Binder Mutations at the Surface of Dodecin

The target was dodecin, a small bacterial flavin-binding protein. Its site comprised a helical face running from Glu18 to Thr30, the following loop from Ile31 to Asn33, and neighbouring strand residues, including Ile6, Leu8, Thr9 and Phe62.

Target sequence: MVEKTIELTGTSTSSIEEAVNVAIGRAAVTIQNLRRFRVKEIRGVVENGVVSQWHVTIDLSFVVSERVHE

The binder was an antibody Fv, with a heavy (VH) and a light (VL) variable domain.

Starting design: VH: EVQLLESGGGVVQPGGSLRLSCAASGFTSDISRTNWVRQAPGRGLEWVSAIFSLTGSTYYADSVKGRFTISRDNSKNTLYLQMNSLRAEDTAVYYCAKNVLLFGPGGSPTLIWYWGQGTLVTVSS VL: DIVMTQSPLSLPVTPGEPASISCRSSQSLVLVPGLTLLDWYLQKPGQSPQLLIYLVSNRASGVPDRFSGSGSGTDFTLKISRVEAEDVGVYYCMQDLQLPVTFGQGTRLEIK

In silico complex, binder last:
Amino acid sequence: MVEKTIELTGTSTSSIEEAVNVAIGRAAVTIQNLRRFRVKEIRGVVENGVVSQWHVTIDLSFVVSERVHE
Amino acid sequence: EVQLLESGGGVVQPGGSLRLSCAASGFTSDISRTNWVRQAPGRGLEWVSAIFSLTGSTYYADSVKGRFTISRDNSKNTLYLQMNSLRAEDTAVYYCAKNVLLFGPGGSPTLIWYWGQGTLVTVSS
Amino acid sequence: DIVMTQSPLSLPVTPGEPASISCRSSQSLVLVPGLTLLDWYLQKPGQSPQLLIYLVSNRASGVPDRFSGSGSGTDFTLKISRVEAEDVGVYYCMQDLQLPVTFGQGTRLEIK
């Protein structure tokens, strides 16, 4: 069993949680067996004195259930 | 340049078999789901089958389960659709279509569909 | 299966005028807040489908800004601000929330 990891950045105007969920959700359309994530970085854009956008970079891990030919 | 090139269409009698091929080139990401989608003459689009690139898992529309088999030769970057026990209602243009996870600047994921030009399968006596 | 229903199915338009196409899904296409799996395609006569709008409102590369998409949950709209002769074809909405992937019936846009 092989576990692979990719780095993704999600964004949201609402919350850190939404930013993470959007990144994972986009990956889930094409990647099966997603297992865990780790937050690497959280950044934000400030406009008019408030956070206008969250940017969250994660490592997302998944299991490859079949051997990939090389 | 991204390309998907279907081949293998033709005329076949009911109950016959045919194998379609889809050659892929120019893709920078191997994280994808590759699909067969068909369009009967004068009709809309119908999803037929898919394979996930990383797991190799396969899925089929109920209308083709047990008759069609999707497979891939990674060494040739080619997708296949083996069609058995063909019926008149299988007559359609068959498209190869690939939903690809792409990474933009800063690792931002984007989901983009690419389509081939299609290959015609005619099932008639 | 998620049923996708388009209206109108036939849309004659005078060149230079706006057009609007509606798509409704039998269930919500929201996977998570901020991510709704609805795309729009144009199939020009004799051609394969080409992506116009992905994830509700994002224009695909090379698509003119006269095309826009909007909507939420189960109700979606494709708008063309000024129809040109090259826009003739059949427009489809598509959901990719779950397999089987399903499409609307198609809207045939033609110049009258």

Numbering is sequential along each chain, and residues without a VH or VL label belong to the target. All structures and binding outcomes here were computed, with no experimental measurement behind them. Each candidate was made from, and compared with, the best design so far, called the working design.

1. The first candidate combined VH I31L/VL V32K. In CDR-H1, VH Ile31 had rested against target Ile6 and Ile31, while VL Val32 in CDR-L1 touched Asn21 and Val22. Predicted engagement with the target remained about steady, and the starting design was kept. The leucine preserved both contacts and added a backbone hydrogen bond to Thr30, but the lysine lost Val22. Gains and losses may have cancelled.

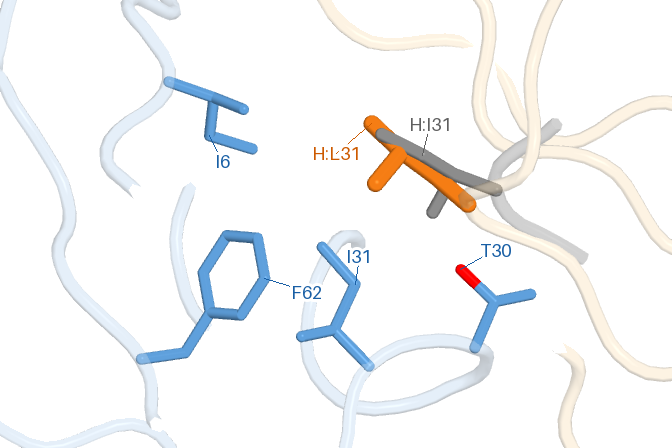
VH I31L is shown near target Ile6, Thr30, Ile31 and Phe62, with the old side chain gray, the new one orange and target residues blue. In every panel, a dashed line is a polar contact in that particular model; some don't hold up in repeat predictions, and the text doesn't count them.

2. VH F52K replaced a CDR-H2 ring that lay against Thr30 and Gln32. In terms of predicted binding, this was a large step backward. Lysine still touched Thr30 and formed a hydrogen bond to Gln32, but VH Thr55 and VH Ser57 lost theirs to that residue. The ring had probably helped position Gln32 for its polar partners, something a flexible, charged chain did poorly.

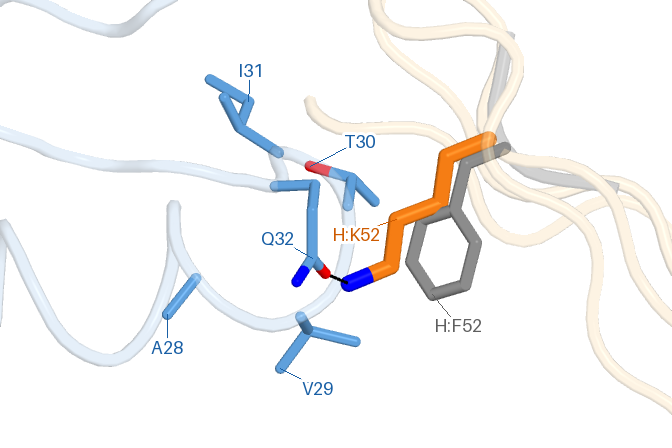
VH F52K is shown with target residues Ala28 through Gln32.

3. Next came VH L54I/VL P33N. VH Leu54 in CDR-H2 had packed against target Ile31 and Phe62, whereas VL Pro33 in CDR-L1 only grazed Glu18 and Val22. Per the model, the pair probably lowered affinity sharply. Isoleucine kept Phe62 but lost target Ile31, and asparagine hydrogen-bonded to the Asn21 backbone. Altered branching or loss of proline's rigidity may have mattered, but the contacts did not explain so large a decline.

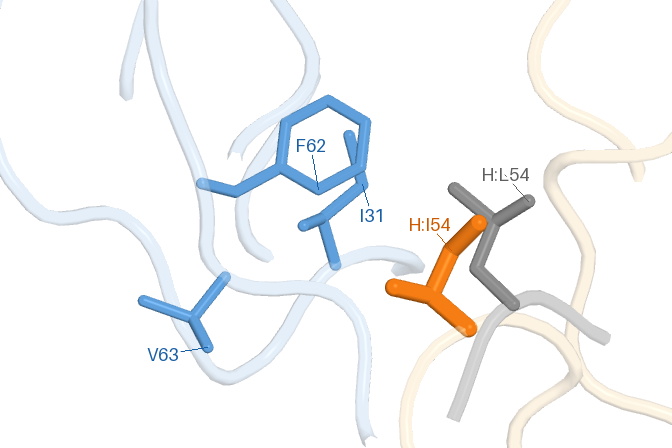
VH L54I is shown with target Ile31, Phe62 and Val63.

4. VH F52L/VL L37Y changed the ring beside Thr30 and Gln32 together with a CDR-L1 leucine touching Val29. The pair pushed predicted binding downward. The new leucine also reached target Ile31, and the tyrosine hydrogen-bonded to the Gly25 backbone. However, VH Arg33 and VH Thr55 lost their hydrogen bonds to the target, and VH Ile31 left Ile6. The new contacts apparently failed to repay these losses, though neither mutation could be blamed alone.

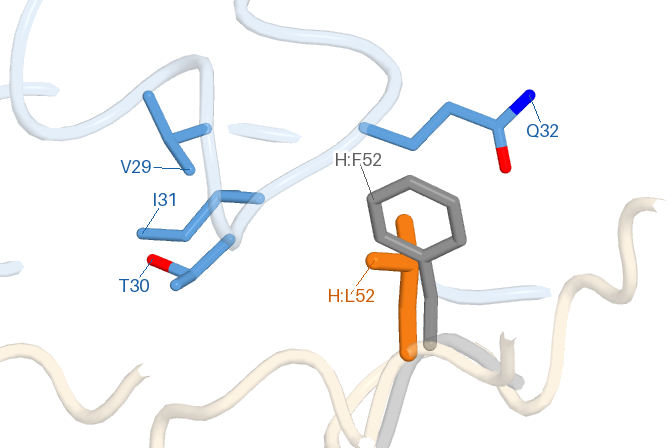
VH F52L is shown with target residues Val29 through Gln32.

5. VH F52Y/S108E paired another change to the ring on Thr30 and Gln32 with replacement of a CDR-H3 serine that skimmed Thr9. All told, this candidate was predicted to bind more strongly, and it became the working design. Tyrosine preserved the ring's contacts, glutamate lay loosely near Thr9 and Thr11, and VH Pro109 gained Ala23. These small differences did not reveal which mutation helped.

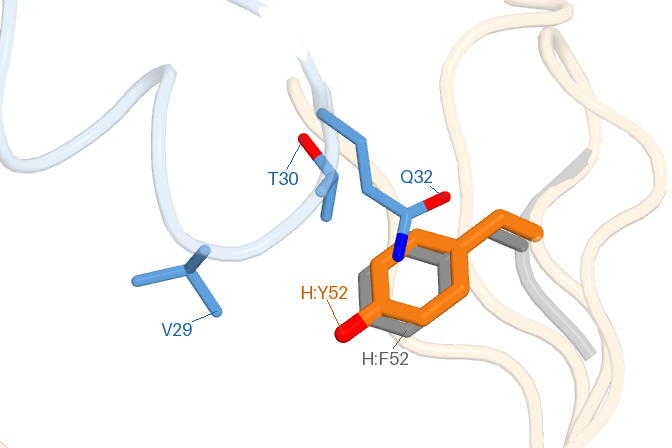
VH F52Y is shown with target Val29, Thr30 and Gln32.

6. VH L111I altered a CDR-H3 leucine lying against Arg26 and Val29. Engagement likely stayed level in the model, so leucine was retained. Isoleucine kept only Val29, but VL Leu55 picked up Arg26 and other neighbours gained packing, which may have compensated.

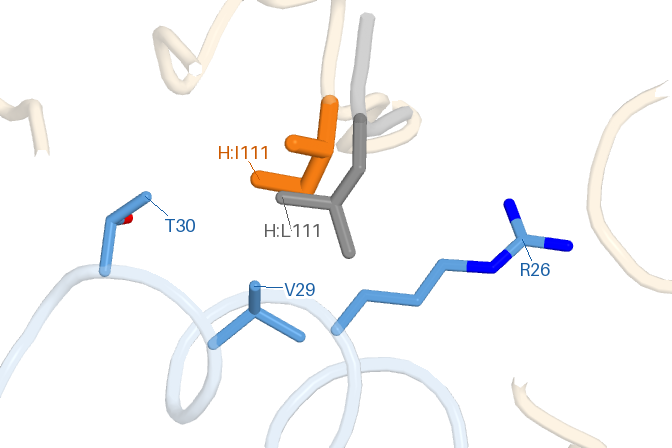
VH L111I is shown with target Arg26, Val29 and Thr30.

7. VH I31Y put an aromatic residue where isoleucine had touched target Ile6 and Ile31. For predicted binding this was an improvement, and it was carried forward. Tyrosine kept both contacts, reached Phe62 and made a backbone hydrogen bond to Thr30. VH Asn99 and VH Phe103 also gained packing, although VH Leu54 lost target Ile31. Leucine had made the same backbone bond in candidate 1, so broader coverage of the hydrophobic patch seemed the likelier explanation.

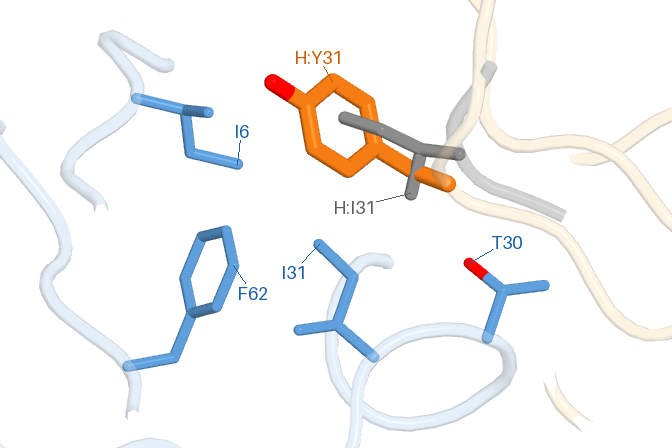
VH I31Y is shown with target Ile6, Thr30, Ile31 and Phe62.

8. VH T55R replaced a CDR-H2 threonine hydrogen-bonded to Gln32. According to the model, affinity probably changed little, and the mutation was not kept. Arginine stretched across Gln32, Asn33 and Val64 and bonded to the Val63 backbone, while VH Glu108 formed a salt bridge with Arg26. Losing the Gln32 bond and immobilising a long side chain may have offset the gains.

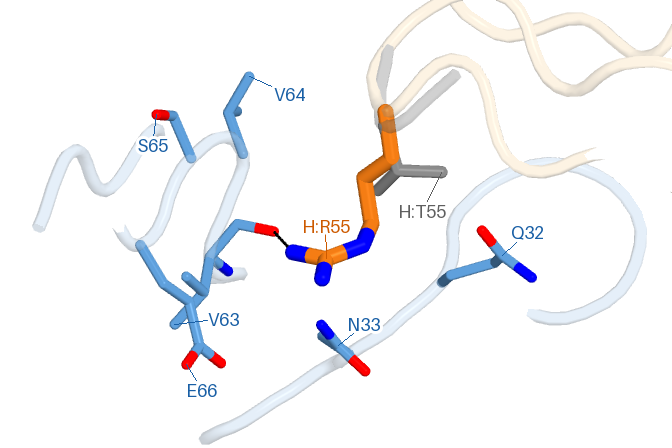
VH T55R is shown with target Gln32, Asn33 and Val63 through Glu66.

9. VH L111I was tried again, now alongside VH Tyr31, with the original leucine still touching Arg26 and Val29. Predicted binding essentially did not move, and leucine stayed. Isoleucine again gave up Arg26, the VH Glu108 salt bridge appeared, and VH Asn99 lost Thr30. The position seemed to tolerate either isomer.

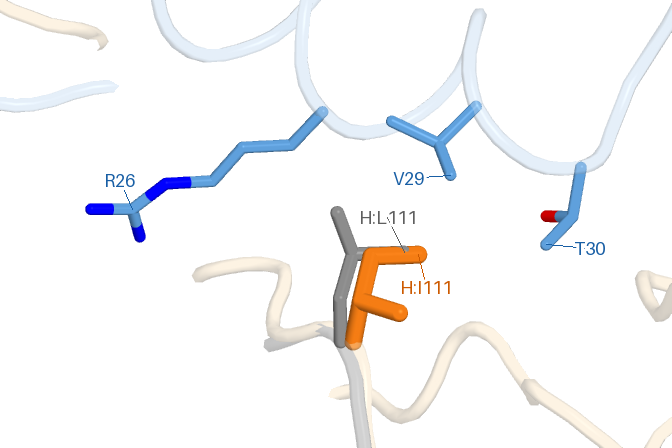
VH L111I is shown beside target Arg26, Val29 and Thr30.

10. VH Y52F/N99L removed the hydroxyl from the ring on Thr30 and Gln32 and replaced a CDR-H3 asparagine touching Thr30. Overall, the candidate was expected to bind no differently and was set aside. Both positions kept their contacts, and the VH Glu108 salt bridge appeared once more. This suggested that the ring mattered more than its hydroxyl, although the leucine could have masked a difference.

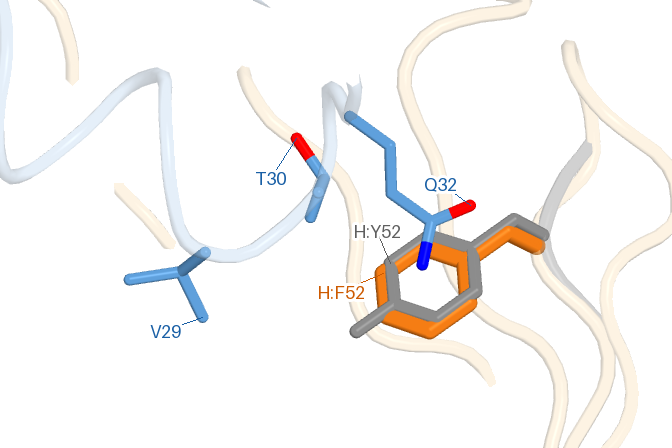
VH Y52F is shown with target Val29, Thr30 and Gln32.

11. VL P33L replaced the CDR-L1 proline, which by now rested against Glu18. Modelled engagement held about steady, and proline was retained. Leucine only brushed Glu18 and Val22, so this peripheral position probably contributed little. Its tolerance of leucine also argued against proline loss alone as the explanation for candidate 3.

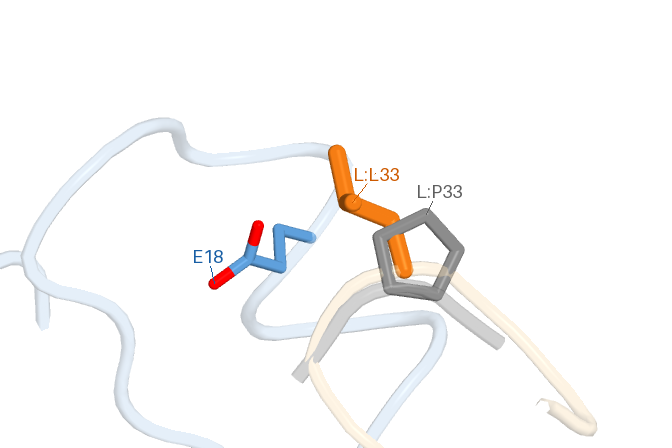
VL P33L is shown with target Glu18.

12. VH N99V/VL L37F changed the asparagine on Thr30 and the leucine on Val29. In predicted binding, the pair improved on the working design and replaced it. Valine touched both Val29 and Thr30, phenylalanine kept Val29, and VH Leu54 regained target Ile31. A fuller nonpolar enclosure of Val29 was a plausible cause, but neither mutation was tested alone.

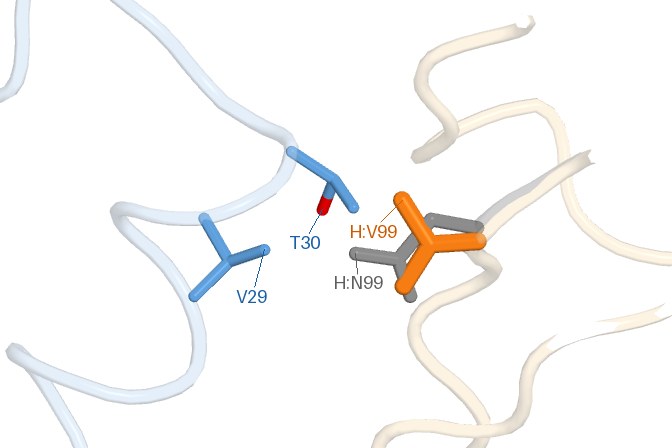
VH N99V is shown with target Val29 and Thr30.

13. VL L55F enlarged a CDR-L2 leucine that scarcely reached Arg26. The model indicated little change in affinity, and the working design stood. The ring did settle against Arg26, but several binder residues already engaged that arginine, and another contact apparently added little.

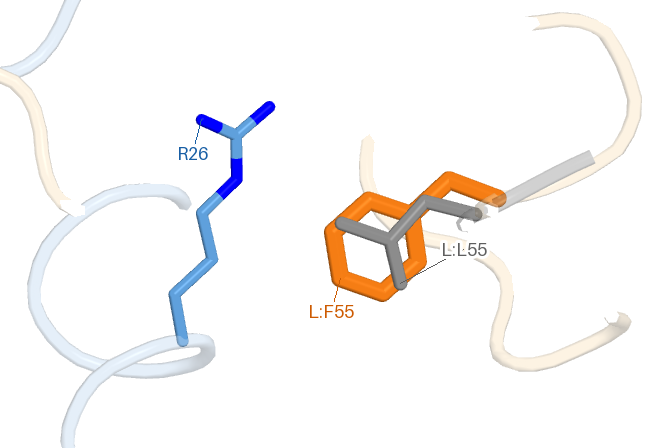
VL L55F is shown with target Arg26.

14. VH R33M/Y52T replaced the CDR-H1 arginine hydrogen-bonded to the Val29 backbone and the tyrosine lying on Thr30 and Gln32. Together they moved predicted binding downward. Methionine made only glancing contact with Thr30. Threonine bonded to Gln32, but VH Ser57 and VH Tyr59 ceased to do so. As in candidates 2 and 4, removing the ring coincided with a disrupted Gln32 network, though the lost arginine bond may also have contributed.

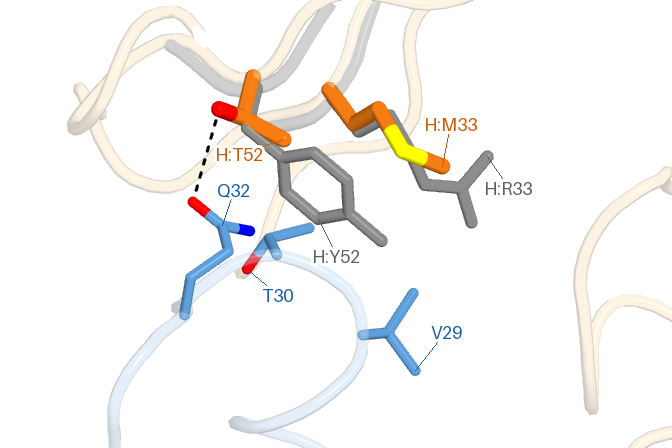
VH R33M/Y52T is shown with target Val29, Thr30 and Gln32.

15. VL V32T exchanged a methyl group for a hydroxyl in the valine touching Asn21 and Val22. On balance, the candidate was predicted to bind about as well, and valine was kept. Like the earlier lysine, threonine held Asn21 and lost Val22, suggesting that the latter contact was dispensable.

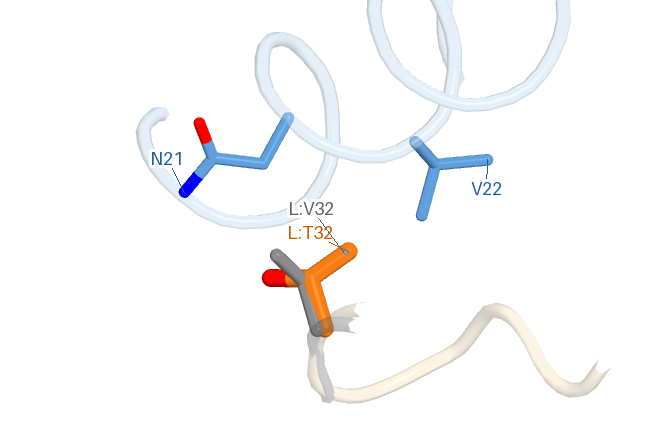
VL V32T is shown with target Asn21 and Val22.

16. VH R33W/Y59G changed the arginine bonded to the Val29 backbone and the CDR-H2 tyrosine bonded to Gln32. Predicted engagement faded markedly. Tryptophan packed against Thr30, glycine made no lasting contact, and VH Val99 lost Val29. Added bulk was probably a poor substitute for two hydrogen bonds, although the effects of the two mutations could not be separated.

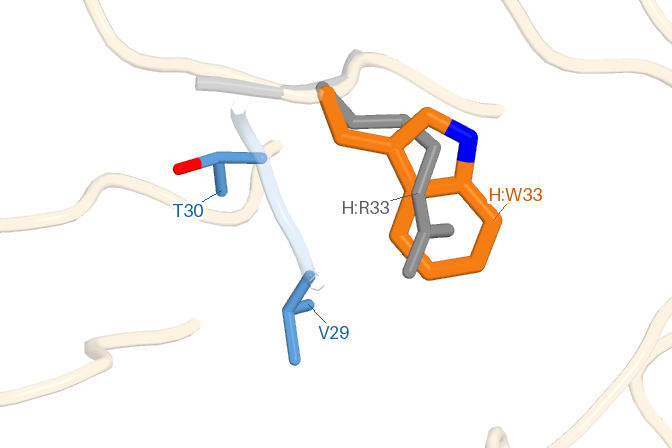
VH R33W is shown with target Val29 and Thr30.

17. In VH P109W/VL G34K, the CDR-H3 proline had packed against Ala23 and Arg26 and bonded to Arg26 through its backbone, while the CDR-L1 glycine lay just within reach of Glu18 and Val22. For predicted binding this was a step backward. Lysine formed a salt bridge with Glu18, but tryptophan shifted to Leu8, and VH Gly106 and VH Gly107 lost their backbone bonds to Thr9. A reshaped CDR-H3 probably cost more than the salt bridge supplied.

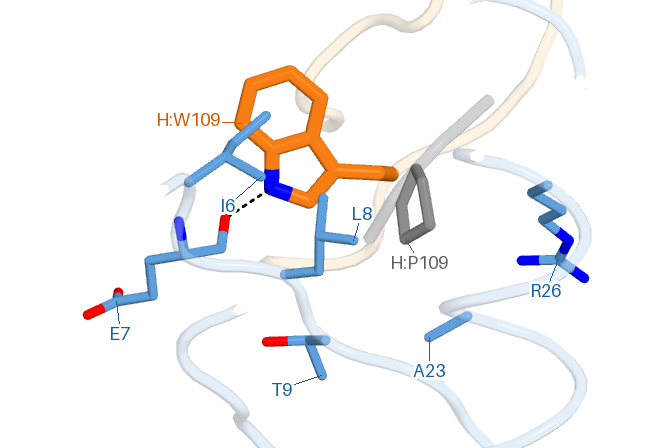
VH P109W is shown with target Ile6 through Thr9, Ala23 and Arg26.

The best design overall was candidate 12, carrying VH I31Y/F52Y/N99V/S108E and VL L37F. It was predicted to bind far better than the starting design, and its interface was modelled with confidence.

Final design: VH: EVQLLESGGGVVQPGGSLRLSCAASGFTSDYSRTNWVRQAPGRGLEWVSAIYSLTGSTYYADSVKGRFTISRDNSKNTLYLQMNSLRAEDTAVYYCAKVVLLFGPGGEPTLIWYWGQGTLVTVSS VL: DIVMTQSPLSLPVTPGEPASISCRSSQSLVLVPGLTFLDWYLQKPGQSPQLLIYLVSNRASGVPDRFSGSGSGTDFTLKISRVEAEDVGVYYCMQDLQLPVTFGQGTRLEIK

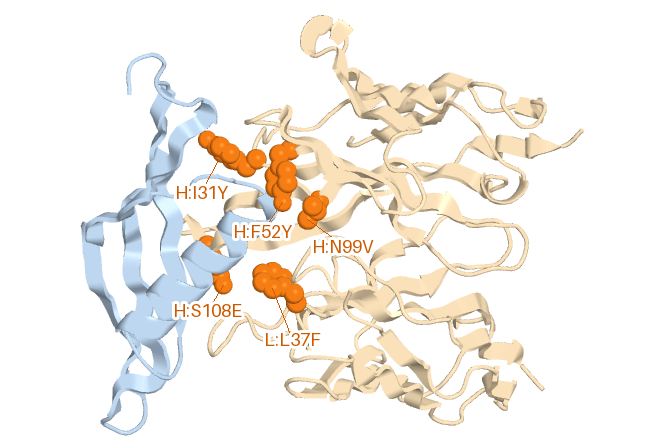
The final complex is shown with the target pale blue, the binder pale orange and side chains that differ from the start as orange spheres.

Taken together, the predictions favored nonpolar coverage of this target combined with well-placed hydrogen bonds. The patch around target Ile6, Ile31 and Phe62 suited a large aromatic residue at VH 31, the only single mutation to bring a gain, with VH Leu54 alongside. Val29 suited hydrophobic neighbours, namely VH Val99, VL Phe37 and leucine or isoleucine at VH 111, while its backbone accepted a bond from VH Arg33. Thr30 and Gln32 called for a ring at VH 52, with VH Thr55, Ser57 and Tyr59 as polar partners for Gln32. In CDR-H3, VH Gly106 and Gly107 held Thr9, compact VH Pro109 fitted against the helix, and VH Glu108 complemented the charge of Arg26 in the final model.

The predictions disfavored nonaromatic residues at VH 52 and the paired changes that replaced VH Arg33, Leu54, Tyr59 or Pro109. The tested substitutions at VL 32 and VL 55 made little difference. Above all, a new contact was seldom worth the loss of several established hydrogen bonds.